# Designing a minibinder against Csm2

The starting design is a helical minibinder that lays its third and fourth helices against Csm2, a CRISPR system Cms protein from Chloroflexota.

Target: MAKPGTSPTGASKGSPPAAGANPSQERQAIFQIIQNGDYATLVERAEQLGRELAAQRLTTSQIRNVFGEVKRLQMRFDANRLRMLKPKLAYMGARAGTGGQKLREVLTSAVDAVFSGNPTEQETLQRFQRMVDFFEAILAYHKAFGGRDR

Starting binder: MPEWVRLAKRIARRLLRMLREGGPGSYEEFKRLVEEAAEELMELARGLEDPRQTFKVISFIADLEQFLDFYEEGDYEDAEALLRFMERELERE

Binder residues Phe55, Phe70 and Phe85 pack against target helices, while acidic side chains pair with target Arg64, Lys71, Arg72 and Lys143.

All structures and binding effects here are computed, not measured. Each round mutates the parent, the best design so far, and residues are the binder's unless marked as the target's.

## Round 1: phenylalanine 55 to glutamine, isoleucine 58 to valine, glutamate 65 to arginine, phenylalanine 70 to arginine

Phe55 and, lightly, Ile58 touch target Ala140; Glu65 pairs with target Arg64 and Lys143; Phe70 packs on target Gly68 and Arg72. Should the variant bind worse than the parent?

Result: Yes, predicted binding is worse. The pose shifts, and Asp75 and Asp78 lose target Arg72. The new arginines probably suit this positive surface poorly.

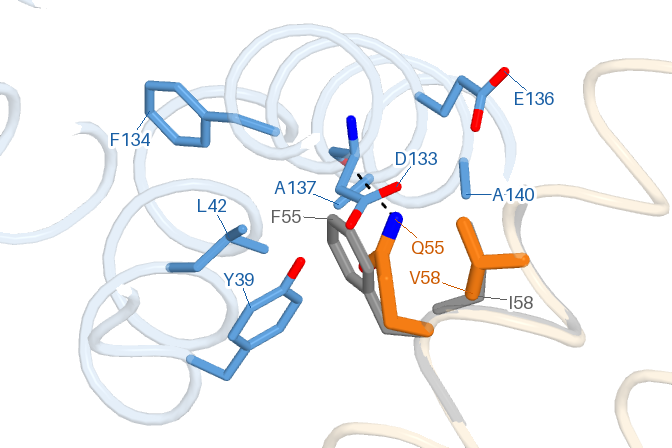
Phenylalanine 55 to glutamine and isoleucine 58 to valine near target Tyr39, Asp133 and Ala140, with old side chains overlaid in gray, new ones orange and target residues blue. Dashes in these pictures mark polar contacts in a single prediction; the text follows the consensus of the predictions, so the two can differ.

## Round 2: serine 59 to tyrosine, aspartate 63 to glutamate, phenylalanine 70 to valine

Ser59 hydrogen-bonds to target Glu136, Asp63 pairs with target Lys71, and Phe70 rests on target Gly68. Would we regret ordering this?

Result: Probably; predicted binding falls sharply. No reliable pose emerges, so contacts cannot tell us why.

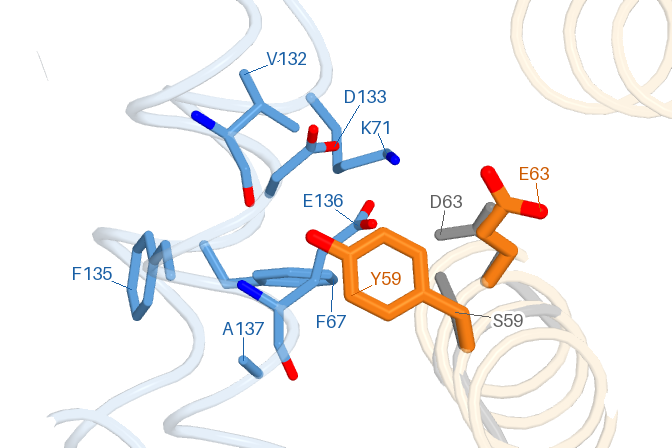
Serine 59 to tyrosine and aspartate 63 to glutamate, overlaid on the parent's pose near target Lys71 and Glu136.

## Round 3: phenylalanine 55 to valine, phenylalanine 70 to threonine, aspartate 78 to tryptophan

Phe55 packs on target Ala137 and Ala140, while Phe70 and Asp78 meet target Arg72. Gain, loss or no real change?

Result: A predicted loss. Trp78 packs on target Arg72 and Met75, but Thr70 loses contact. Added bulk apparently cannot replace the ring and the salt bridges that disappear.

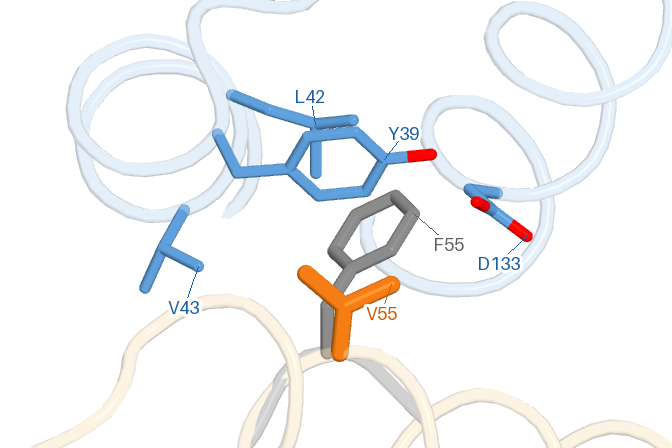
Phenylalanine 55 to valine, overlaid near target Tyr39 and Asp133.

## Round 4: glutamate 65 to glycine, aspartate 69 to leucine, aspartate 78 to glutamate

Glu65 and Asp69 pair with target Arg64, and Asp78 with target Arg72. Are these mutations tolerated?

Result: Yes, predicted affinity is about unchanged, and the parent stays. Leu69 packs on target Arg64, while the longer Glu78 pairs with target Arg72 and Arg76, perhaps offsetting the lost salt bridges.

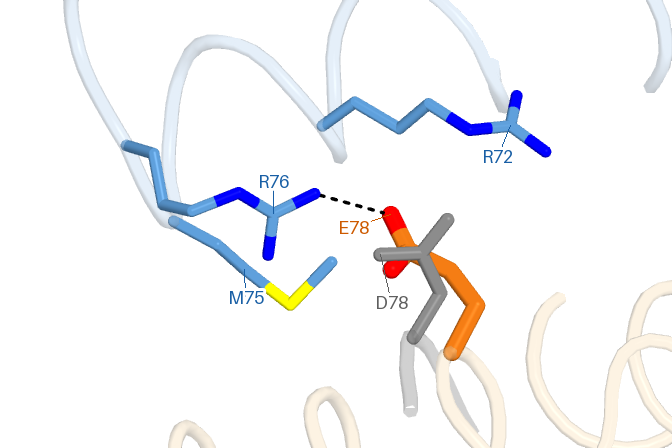
Aspartate 78 to glutamate beside target Arg72, Met75 and Arg76.

## Round 5: glutamate 65 to methionine, glutamine 66 to aspartate, phenylalanine 70 to tyrosine, aspartate 78 to glycine

Glu65 pairs with target Arg64 and Lys143, Gln66 packs on target Phe67, and Phe70 and Asp78 meet target Arg72. Should we expect weaker binding?

Result: Yes, much weaker in the model. The pose shifts, and Asp66 pairs with target Arg64 and Lys71 but sits near the like-charged target Glu136. Tyr70 and Gly78 lose contact, which likely outweighs the new pairing.

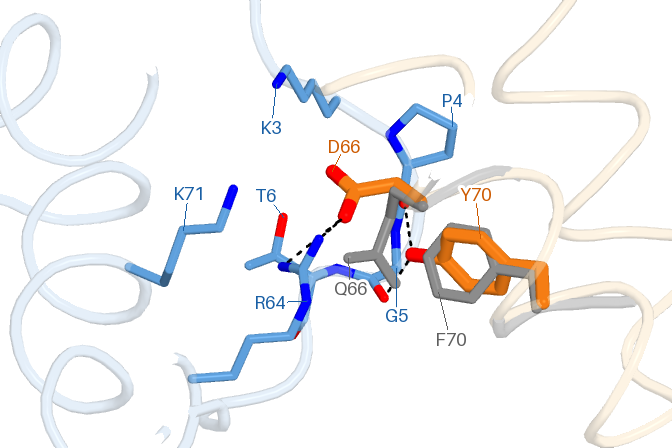
Glutamine 66 to aspartate and phenylalanine 70 to tyrosine, overlaid, with target Arg64 and Lys71.

## Round 6: alanine 62 to glycine, alanine 81 to leucine, leucine 82 to tryptophan

Ala62 grazes target Phe67 and Leu139; Ala81 and Leu82 pack on target Met75. Is this an order we would regret?

Result: Probably; computed binding is far worse, with no dependable pose. Glycine may loosen helix 3, or the larger pair may crowd the interface.

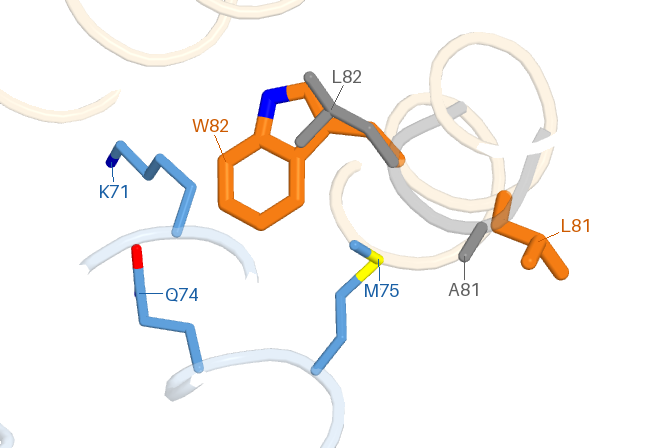
Leucine 82 to tryptophan and alanine 81 to leucine near target Lys71, Gln74 and Met75.

## Round 7: aspartate 69 to serine, alanine 81 to serine, leucine 82 to phenylalanine

Asp69 pairs with target Arg64; Ala81 and Leu82 touch target Met75. Does binding rise, fall or hold?

Result: It is predicted to hold, and the parent stays. Both serines make only faint contact, while Phe82 packs on target Lys71 and Met75. The Asp69 salt bridge again looks dispensable.

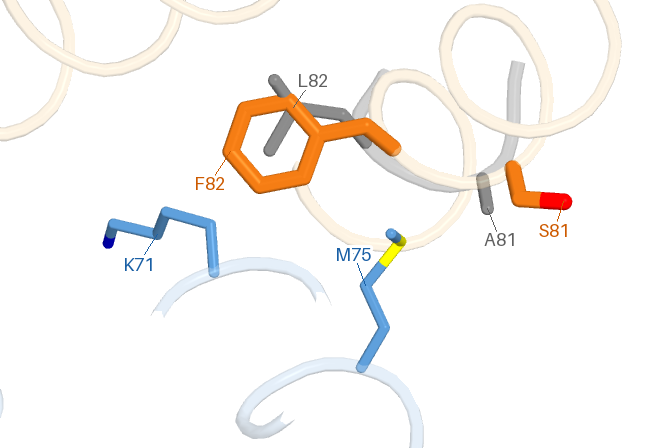
Leucine 82 to phenylalanine and alanine 81 to serine beside target Lys71 and Met75.

## Round 8: phenylalanine 70 to tryptophan, aspartate 78 to histidine, alanine 81 to tyrosine

Phe70 and Asp78 meet target Arg72, and Ala81 touches target Met75. Can affinity survive these mutations?

Result: Not intact; predicted affinity drops. Yet Trp70 spreads onto target Lys71 and Met75, and Tyr81 keeps its contact. His78 gives up the salt bridge, a possible cost that extra packing does not repay.

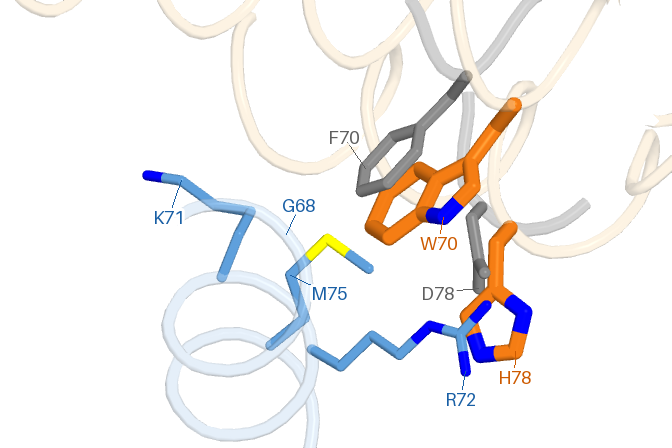
Phenylalanine 70 to tryptophan and aspartate 78 to histidine near target Gly68, Lys71, Arg72 and Met75.

## Round 9: glutamine 66 to methionine, aspartate 69 to serine, phenylalanine 70 to leucine, aspartate 75 to asparagine

Gln66 and Phe70 pack on target Gly68; Asp69 and Asp75 pair with target Arg64 and Arg72, respectively. Should this fall behind the parent?

Result: Yes, far behind in predicted binding, without a trustworthy pose. Ser69 was tolerated earlier, so suspicion falls on the other mutations.

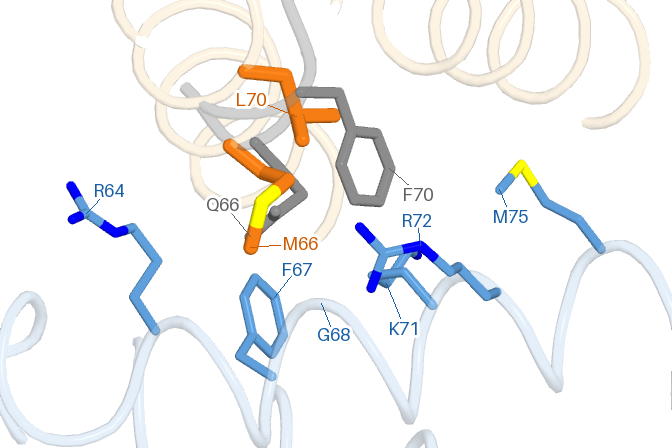
Glutamine 66 to methionine and phenylalanine 70 to leucine near target Phe67, Gly68 and Arg72.

## Round 10: isoleucine 58 to leucine, aspartate 63 to methionine, phenylalanine 70 to valine, leucine 82 to phenylalanine

Ile58 brushes target Ala140, Asp63 pairs with target Lys71, Phe70 covers target Gly68, and Leu82 touches target Met75. Would we be sorry to order it?

Result: Probably; modelled binding drops steeply. In a shifted pose, Leu58 packs on target Ala137, Ala140 and Tyr141, but the other new residues lose contact. One improved patch seemingly cannot hold the rest.

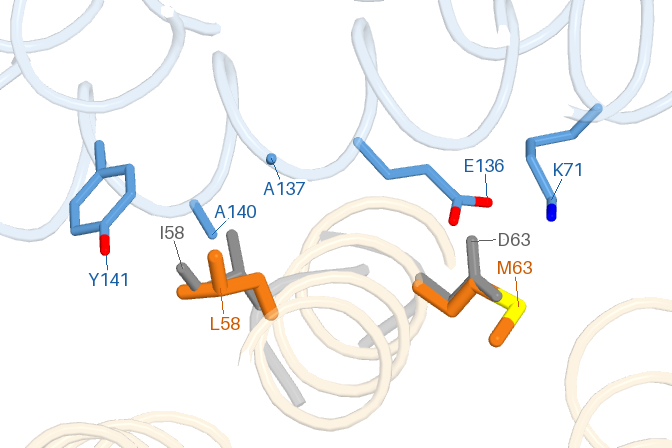
Isoleucine 58 to leucine and aspartate 63 to methionine, overlaid near target Lys71, Ala140 and Tyr141.

## Round 11: serine 59 to asparagine, phenylalanine 70 to tyrosine, aspartate 75 to tyrosine, aspartate 78 to alanine

Ser59 bonds to target Glu136, and the other three surround target Arg72. Gain, loss or neither?

Result: A large predicted loss, with no settled pose. Removing both acidic partners of that arginine is a plausible cause.

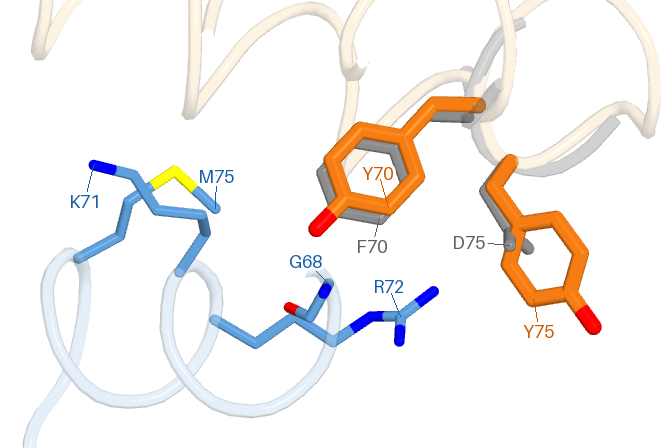
Phenylalanine 70 to tyrosine and aspartate 75 to tyrosine, overlaid on the parent's pose near target Arg72 and Met75.

## Round 12: lysine 9 to leucine, isoleucine 58 to alanine, phenylalanine 85 to leucine, glutamate 91 to aspartate

Lys9 and Glu91 make no lasting contact, Ile58 grazes target Ala140, and Phe85 packs on target Gln74 and Met75. Is this set tolerated?

Result: Yes, and predicted affinity even improves, making this the new parent. Leu85 keeps target Gln74, to which Glu89 now hydrogen-bonds. Phe70 and Asp78 gain target Met75 as Leu82 releases it. The smaller Leu85 may allow this repacking, though no mutation is tested alone.

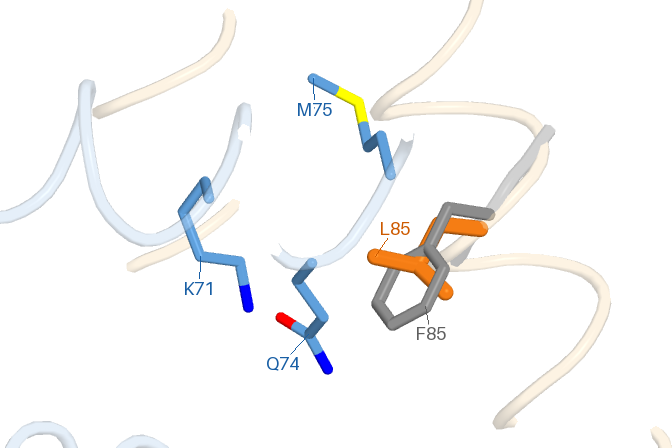
Phenylalanine 85 to leucine beside target Lys71, Gln74 and Met75.

## Round 13: glutamate 65 to aspartate, phenylalanine 70 to tryptophan, glutamate 89 to proline

Glu65 pairs with target Arg64, Phe70 spans target Gly68, Arg72 and Met75, and Glu89 bonds to target Gln74. Should binding weaken?

Result: Yes, greatly, by prediction. Trp70 keeps the same partners, but Asp65 loses its salt bridge and Pro89 its hydrogen bond. Proline may also disrupt helix 4.

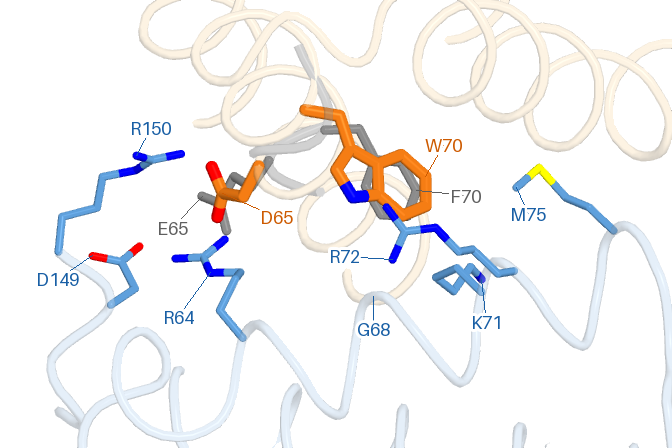
Phenylalanine 70 to tryptophan and glutamate 65 to aspartate near target Arg64, Arg72 and Met75.

## Round 14: serine 59 to glutamine, aspartate 69 to phenylalanine, phenylalanine 70 to leucine

Ser59 now only brushes target Glu136, Asp69 pairs with target Arg64, and Phe70 packs around target Arg72. Would ordering this bring regret?

Result: Probably; predicted binding is far weaker. Gln59 bonds to target Asp133 and Phe69 packs on target Arg64, but Leu70 scarcely reaches target Arg72. That lost packing is a likely culprit.

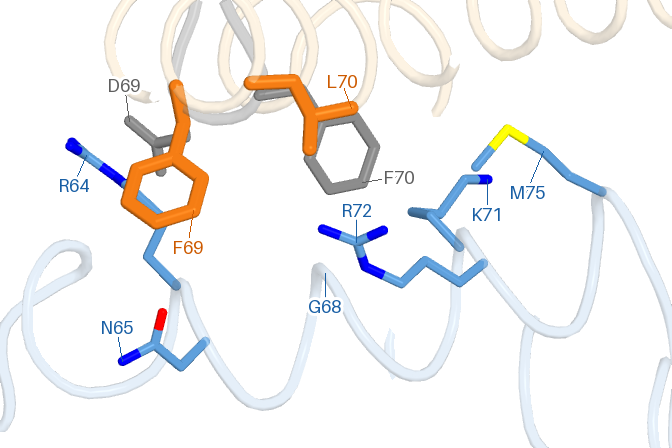
Phenylalanine 70 to leucine and aspartate 69 to phenylalanine near target Arg64, Gly68 and Arg72.

## Round 15: glutamate 65 to aspartate, phenylalanine 70 to histidine, aspartate 75 to glycine, aspartate 78 to serine

Glu65 pairs with target Arg64; the others gather around target Arg72. Do we gain, lose or stay level?

Result: We lose heavily in predicted binding, and the pose is uncertain. As in round 11, stripping that arginine of its partners may be responsible.

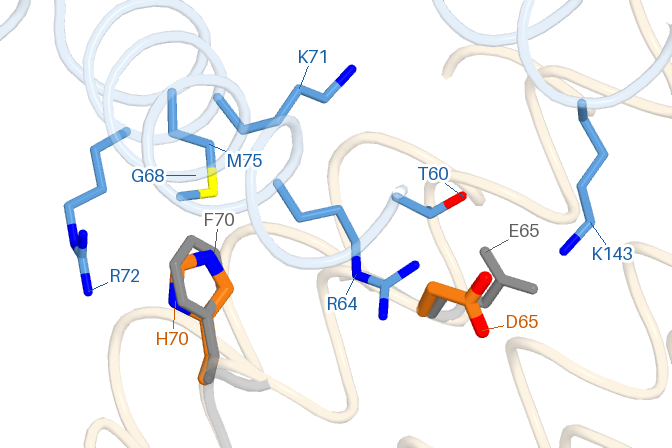
Glutamate 65 to aspartate and phenylalanine 70 to histidine, overlaid on the parent's pose near target Arg64 and Arg72.

## Round 16: alanine 8 to valine, aspartate 63 to asparagine, alanine 81 to serine, leucine 90 to valine

Ala8 and Leu90 lack steady contacts, Ala81 touches target Met75, and Asp63 pairs with target Lys71 near target Glu136. Is affinity preserved?

Result: Yes, computed affinity stays about level, and the parent remains. Asn63 hydrogen-bonds to the lysine, perhaps trading a salt bridge for relief from the glutamate's repulsion.

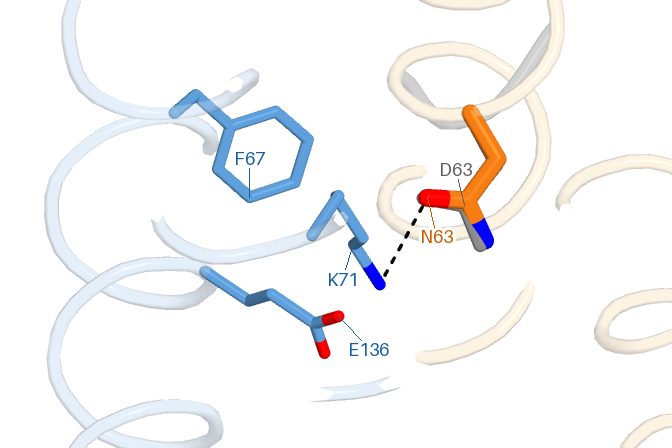
Aspartate 63 to asparagine beside target Phe67, Lys71 and Glu136.

## Round 17: phenylalanine 55 to leucine, alanine 62 to leucine, aspartate 63 to asparagine

Phe55 now packs on target Glu136 and Ala137, Ala62 touches target Phe67, and Asp63 pairs with target Lys71. Should this bind worse than the parent?

Result: No, it is predicted to bind better and becomes the parent. Leu55 packs on target Val43 and Tyr141, and Leu62 on target Glu136, Leu139 and Ala140. Asn63 appeared in a neutral round, so the leucines' fit to this largely nonpolar patch probably explains the gain.

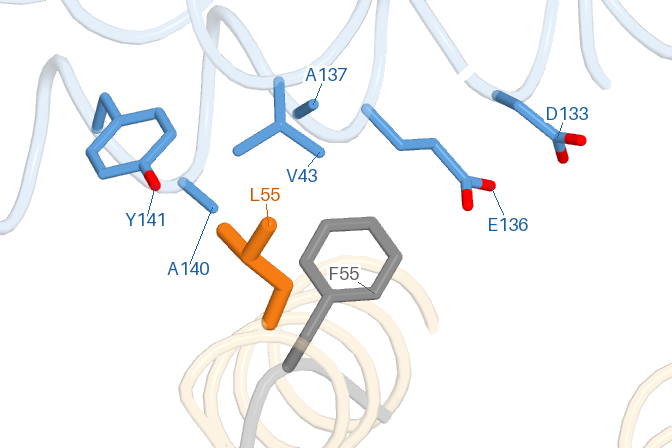
Phenylalanine 55 to leucine near target Val43, Ala140 and Tyr141.

## What Csm2 wants from a binder

The best design combines rounds 12 and 17 and is predicted to bind far better than the start, with a confidently modelled interface.

Final binder: MPEWVRLALRIARRLLRMLREGGPGSYEEFKRLVEEAAEELMELARGLEDPRQTLKVASFILNLEQFLDFYEEGDYEDAEALLRLMERELDRE

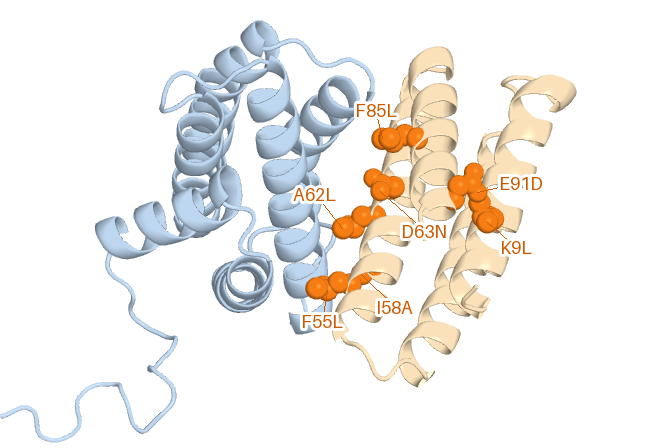
The final complex, with the target pale blue, the binder pale orange and side chains that differ from the start as orange spheres.

The predictions favor keeping Phe70 against target Gly68, Arg72 and Met75, with acidic residues at 75 and 78 pairing with that arginine. Every variant replacing Phe70 fares worse, though always alongside other mutations.

They also favor leucines at 55 and 62 on the nonpolar patch, Leu85 and Glu89 at target Gln74, a small residue at 81, and polar partners at 59 and 63 for target Glu136 and Lys71. The acids at 65 and 69 appear more negotiable. They argue against adding positive charge opposite the basic surface, putting proline in helix 4, or accepting extra bulk at the price of the contacts around target Arg72.